# A minibinder at the hydrophobic surface of CheW

The minibinder covers a largely hydrophobic surface of the bacterial chemotaxis protein CheW, where β-strands are bordered by loops and by a helical segment near the C-terminus. Each variant carries a single swap and is compared with the reference, the best design up to that point. All structures and changes in binding are computational predictions, and none has been checked by experiment.

Target sequence: MSEKNFSSNEIQLVVFKLGREEYGIGILQVQEIKRMTDITRVPHTPEYIKGVMNLRGSVLPVIDLKKRLSLPPQDYTDDTRIIIVKVEDITVGMIVDAVSEVAAVDSDHIEPPQTVVGGIAADYLTGVGKAENRLLILLNVEAIIGIGIGADTVKAG

Starting binder sequence: SFEDTFVNVMRLFLLLMGIHLSPERFNYFADRLKARMRRHARDSQERHLEVFESFLEHEVFPRL

Predicted starting complex, target first:
Amino acid sequence: MSEKNFSSNEIQLVVFKLGREEYGIGILQVQEIKRMTDITRVPHTPEYIKGVMNLRGSVLPVIDLKKRLSLPPQDYTDDTRIIIVKVEDITVGMIVDAVSEVAAVDSDHIEPPQTVVGGIAADYLTGVGKAENRLLILLNVEAIIGIGIGADTVKAG
Amino acid sequence: SFEDTFVNVMRLFLLLMGIHLSPERFNYFADRLKARMRRHARDSQERHLEVFESFLEHEVFPRL
């Protein structure tokens, strides 16, 4: 392996699918990937909050990532996975349609999102990257789970 | 502890919903939630979730 001064910083991504598009999140943010399991509903939460799951005796919230991103819904299949992400001391499960692999993307080849990519608002994206011959939509996990977002309130009435 | 788990879940739900409370307001709800859950510590998991949901609906959401 060559150690050249012009080596870019590579970012390793867990690659997954929502519908027909491929997405990536940083591998350092992923704690584990699980098959679908029982998720207990918590009523009166937004539709993108699926409920809570038990992970080795701990309870954590689970979101439906397609609903969080306002993407068309899809029935769960045998390929459906829950990606457990950890950001700071926050652990959340994210339901995705399938998990493909781990891929590396050159950080110098990550372009900022214009306005909307794949029907997703730029606020939820860190960029668009290319891994060899594949286009990956890079998600901003912090924004998805609400870290650093302004003080918006949820009202029932 | 058992009640601290539900305080953490409440914190995460508020975060996921985009609701950011001052530490004072969060601690107000957290202390009340802990007291509520302690009264049900020996109840079923189903009852725990009913109590938690009811607390969010009647104690937290109206006061946001």

In the starting design, binder helix 1 runs from target Val59 across Pro61 to Ile145, while helix 3 lies against the target loop spanning Thr40 to His44.

## The Val59 strand and the His44 loop

The first variant carries Thr5Asn, early in binder helix 1, and predicted affinity increases sharply. Threonine simply rests against target Val59. Asparagine keeps that contact, reaches target Ser58 and forms a hydrogen bond with the Val59 backbone. An amide is well suited to pairing with the exposed backbone of a strand, which probably explains the gain. This variant becomes the reference.

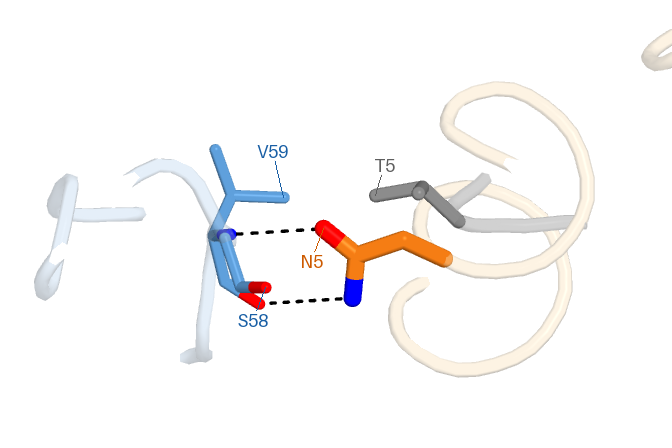
Thr5Asn beside target Ser58 and Val59, with the old side chain in gray, the new one in orange and target residues in blue. These views use one predicted model apiece and draw its polar contacts as dashes; the text counts only contacts that most of the models share.

With Val9Ile, one turn along the same helix, predicted affinity decreases greatly. Valine touches target Val59 and Pro61, whereas isoleucine touches only Val59, and binder Asn5 loses its contact with target Ser58. The larger side chain may hold the helix slightly away from the strand. The reference keeps valine.

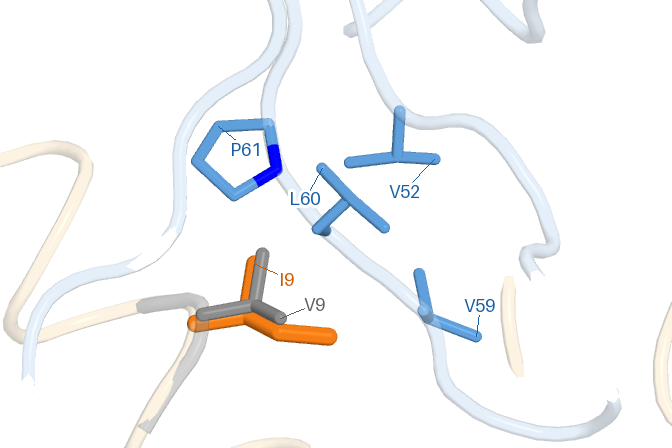
Val9Ile with target Val52, Val59, Leu60 and Pro61.

Phe61Asn, in binder helix 3, also brings a large decrease in predicted affinity. The phenyl ring lies against target His44, but asparagine finds no lasting partner on CheW. A short polar group seems unable to replace the ring's broad contact with this loop, and the swap is dropped.

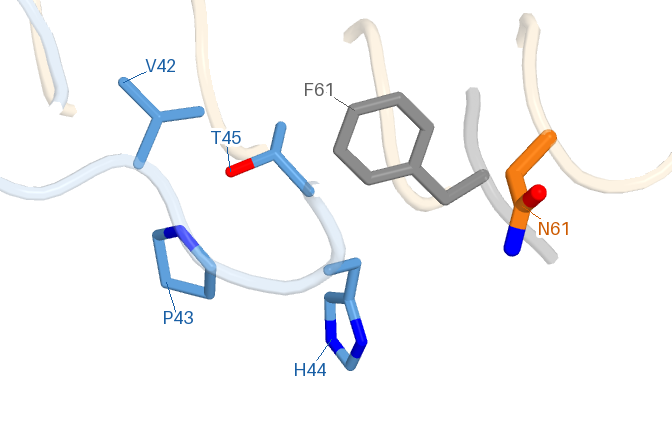
Phe61Asn beside the target loop from Val42 to Thr45.

## Helix 1 and the C-terminal region of CheW

Predicted affinity decreases when helix 1 carries Leu15Tyr. Leucine meets target Ile145, Gly146 and Ile147; tyrosine retains Ile147 but exchanges the others for Ile90. The compact aliphatic side chain appears to fit the target's helical segment better than a long, polar-tipped ring, so leucine stays.

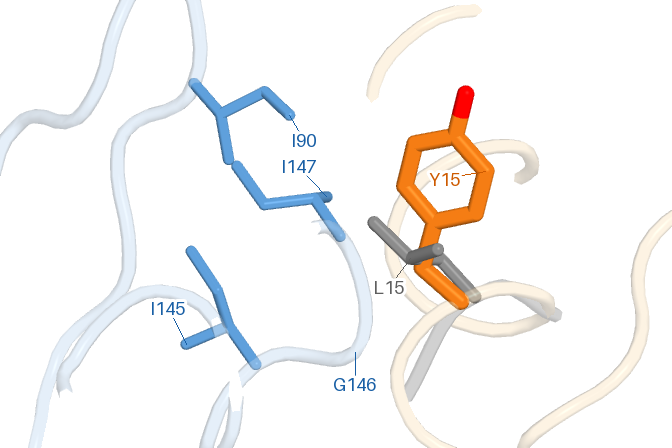
Leu15Tyr with target Ile90, Ile145, Gly146 and Ile147.

Val7His, also in helix 1, decreases predicted affinity. Neither residue makes a steady contact with CheW. Elsewhere, binder His20 gains target Gly150 and binder Leu49 loses target Thr40, but these shifts do not clearly explain the result. The reference is unchanged.

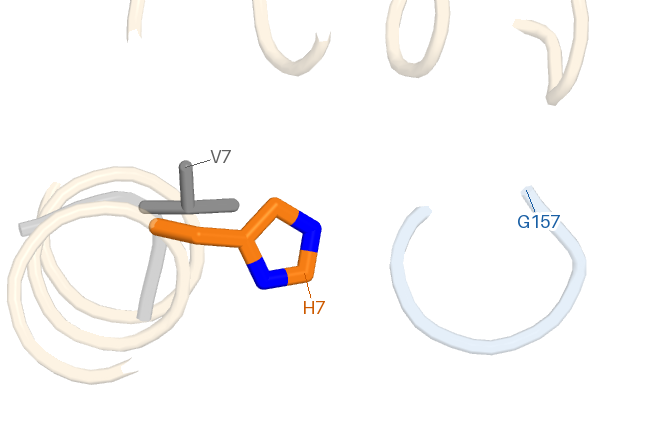
Val7His shown with target Gly157.

For Leu16Pro, late in helix 1, predicted affinity decreases steeply. Leucine sits among target Ile49, Ile63 and Ile145, and its backbone forms a hydrogen bond with target Tyr48. The proline variant cannot be placed reliably on CheW, so its contacts are unknown. Proline lacks the backbone NH that helices depend on, and it plausibly distorts the helix as well as removing a hydrophobic anchor. It is not retained.

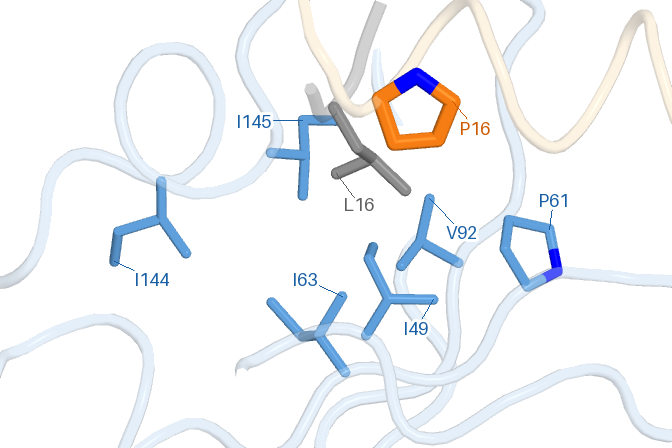
Leu16Pro with target Ile49, Pro61, Ile63, Val92 and Ile145.

## The two ends of helix 1

The swap Val9Thr increases predicted affinity. Valine offers only nonpolar contact, with target Val59 and Pro61. Threonine lies against Val59 and Leu60 and adds a hydrogen bond to the Val59 backbone. Together with the isoleucine variant, this suggests a site with room for a valine-sized group, where a hydroxyl is more useful than extra carbon. Thr9 joins Asn5 in the reference.

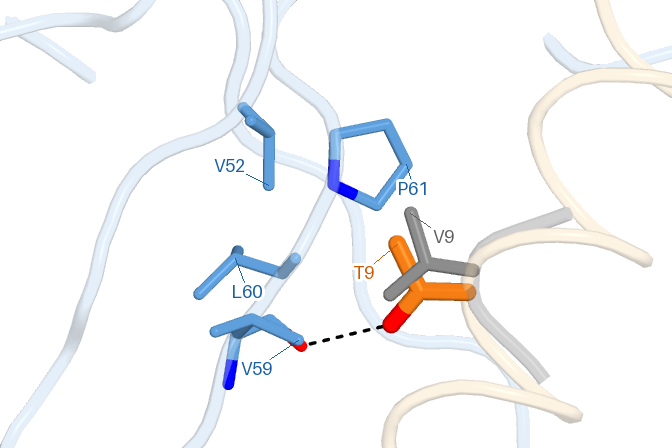
Val9Thr with target Val52, Val59, Leu60 and Pro61.

His20Arg, in the loop after helix 1, leaves predicted affinity essentially unchanged. Histidine only grazes target Ala151 and Asp152, while arginine donates a hydrogen bond to the backbone of target Gly146. The cost of ordering and desolvating a long, charged side chain may cancel the benefit of that bond. Histidine remains.

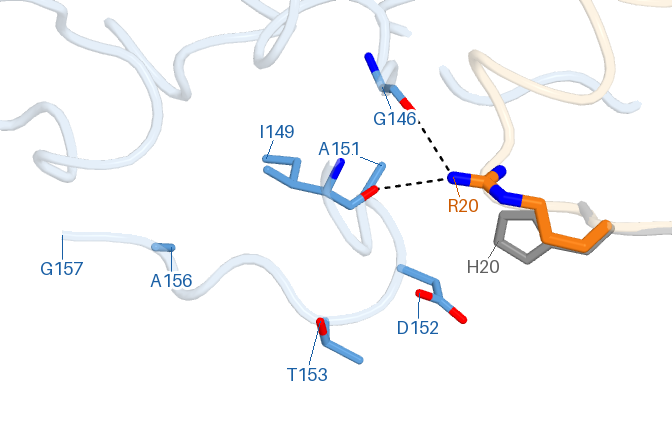
His20Arg near target Gly146, Ile149, Ala151 and Asp152.

## Helix 3 and the loop around target Val42

A large decrease in predicted affinity follows Phe61Tyr. In the current reference, the binder's phenylalanine contacts target Val42 and Thr45; tyrosine meets His44 instead. Across the interface, binder Asn5 and Thr9 both lose their hydrogen bonds to the target Val59 backbone, although Asn5 gains one to Ser58. Accommodating the added hydroxyl may shift the whole binder at the expense of helix 1. Phenylalanine is kept.

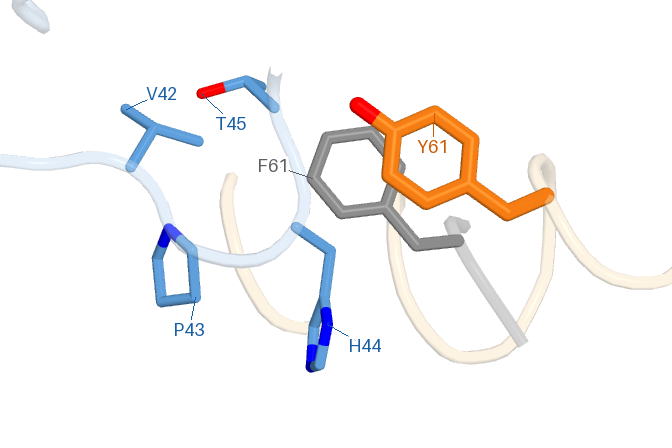
Phe61Tyr beside target Val42, Pro43, His44 and Thr45.

With Glu53Phe, earlier in helix 3, predicted affinity again decreases markedly. Glutamate lies along target Val42 and Pro43, whereas phenylalanine contacts Thr40, Val42 and Val52. Binder Thr9 exchanges its packing against target Val59 and Leu60 for Pro61, and binder Phe13 loses target Thr45. The bulky ring seems to find hydrophobic partners only by disturbing how helix 1 sits, and the reference retains glutamate.

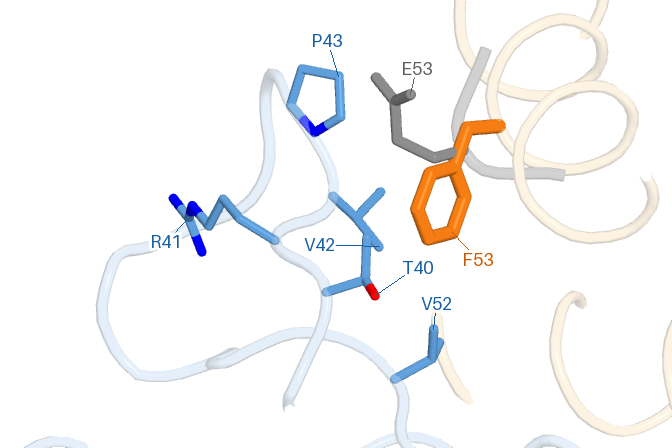
Glu53Phe with target Thr40, Val42, Pro43 and Val52.

## Helix 1 across the central strands

Leu16Tyr produces a decrease in predicted affinity. Like leucine, tyrosine touches target Ile49, Pro61 and Ile145, and it adds a hydrogen bond to the Ile145 backbone. However, contact with target Ile63 disappears, as does the bond from the binder backbone to target Tyr48. A flat ring probably fits this hydrophobic pocket less well than branched leucine, which stays in place.

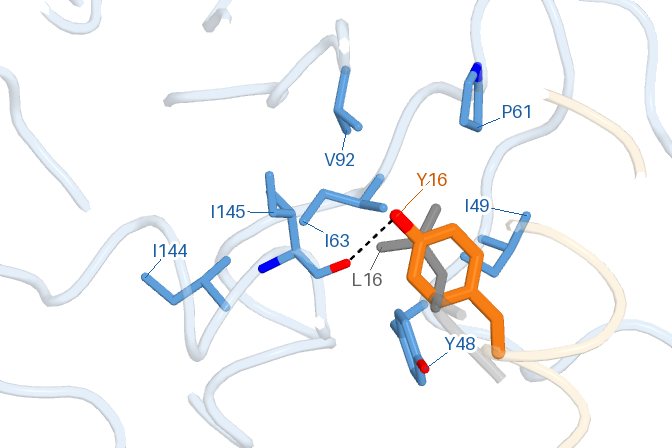
Leu16Tyr among target Tyr48, Ile49, Pro61, Ile63 and Ile145.

When the middle of helix 1 carries Leu12Gly, predicted affinity increases greatly. Leucine presses against target Pro61 and Ile90, which glycine scarcely reaches. Its neighbours take over: binder Thr9 gains Pro61, and binder Arg11 and Leu15 gain Ile90, although Phe13 loses target Thr45 and Leu15 loses target Gly146. Glycine usually destabilizes a helix, so the gain suggests that removing bulk lets this one settle more favorably against CheW. Gly12 is carried forward with Asn5 and Thr9.

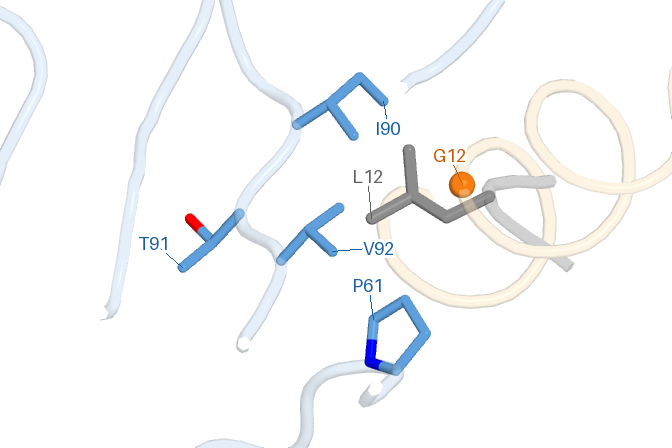
Leu12Gly opposite target Pro61, Ile90, Thr91 and Val92.

Predicted affinity holds about steady with Phe6Met, near the start of helix 1. Both side chains touch target Val59, and contacts elsewhere show a mixture of gains and losses. Either hydrophobic residue appears adequate here, and the reference keeps phenylalanine.

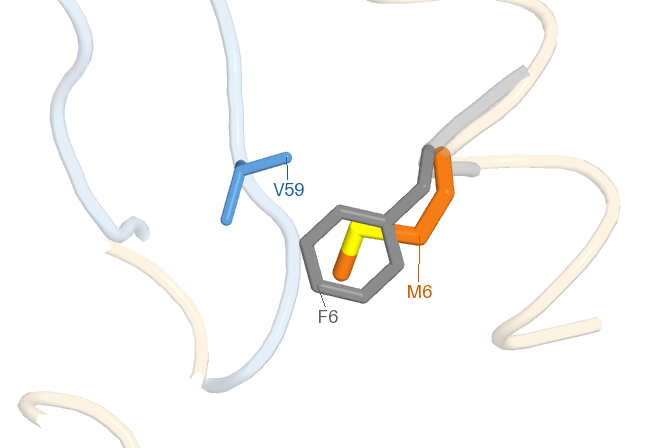
Phe6Met beside target Val59.

## The pocket and rim around target Ile145

In the Gly12 reference, Leu16Tyr decreases predicted affinity sharply. Leucine now contacts target Pro61, Ile63, Val92 and Ile145, with hydrogen bonds from its backbone to Tyr48 and to the Ile145 backbone. Tyrosine adds target Ile49 and Ile90 but gives up Ile63 and the Ile145 bond. Ile63 is lost in both tyrosine variants, suggesting that fit within the pocket matters more than broader contact around it. The swap is set aside.

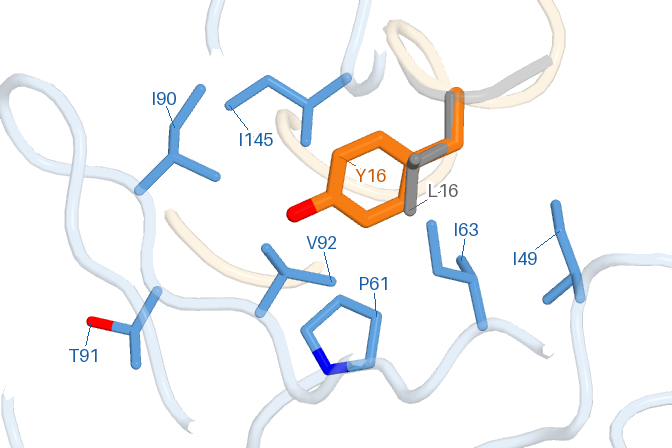
Leu16Tyr with target Ile49, Pro61, Ile63, Ile90, Val92 and Ile145.

His20Arg, made in this same reference, has no appreciable effect on predicted affinity. Histidine rests against target Gly150, while arginine forms hydrogen bonds with the backbone of target Gly146 and Ile149. As before, polar bonds at this rim seem to offer little advantage over bonds to water, and histidine is retained.

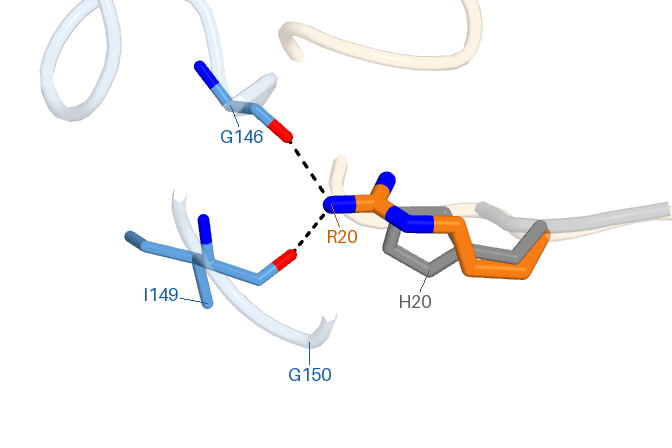
His20Arg near target Gly146, Ile149 and Gly150.

Leu16Ser causes a large decrease in predicted affinity. Serine preserves the backbone hydrogen bonds with target Tyr48 and Ile145 but loses all of leucine's packing against Pro61, Ile63, Val92 and Ile145. Because those bonds survive, the loss most likely reflects a hydrophobic pocket left unfilled. Leucine remains in the reference.

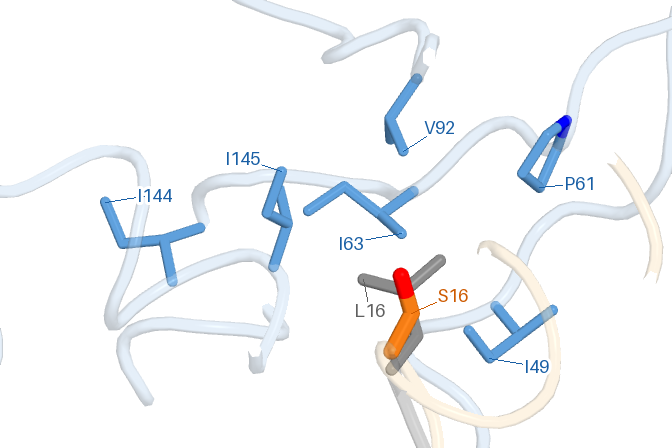
Leu16Ser with target Pro61, Ile63, Val92 and Ile145.

## The interface as a whole

The best design of the series combines Thr5Asn, Val9Thr and Leu12Gly. Its predicted affinity is far higher than that of the starting design, and its interface is modelled with confidence.

Final binder sequence: SFEDNFVNTMRGFLLLMGIHLSPERFNYFADRLKARMRRHARDSQERHLEVFESFLEHEVFPRL

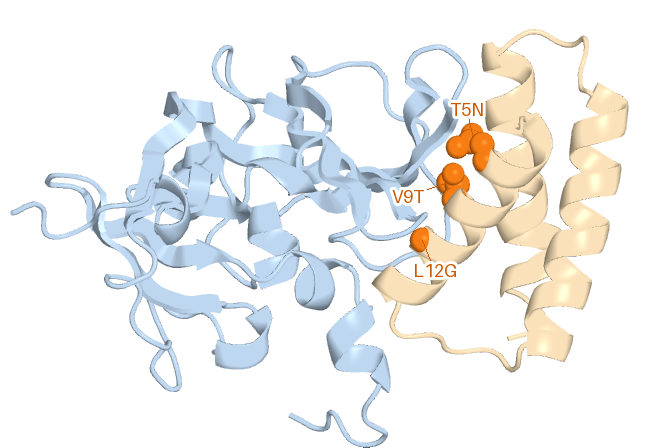
The final complex, with CheW in pale blue, the binder in pale orange and the side chains that differ from the start as orange spheres.

Along the target's Val59 strand, the predictions favor compact polar side chains that can bond to the backbone: asparagine at binder position 5 and threonine at 9. Opposite target Pro61 and Ile90, they prefer glycine to leucine at position 12, apparently because it lets neighbouring residues approach. Hydrophobic anchoring is best served by leucine at 16, in the pocket lined by target Ile63 and Ile145, together with leucine at 15. Binder Phe13 also makes extensive nonpolar contact, though no variant tests it. On helix 3, the predictions favor keeping Glu53 and Phe61 against the target's Val42 loop.

Binder position 6 tolerates methionine and position 20 tolerates arginine, without predicted gain. The swaps to avoid are isoleucine at 9, histidine at 7, tyrosine at 15, phenylalanine at 53, asparagine or tyrosine at 61, and proline, serine or tyrosine at 16. In these models, CheW favors side chains matched to the space available, and an added contact seldom helps if it displaces those already made.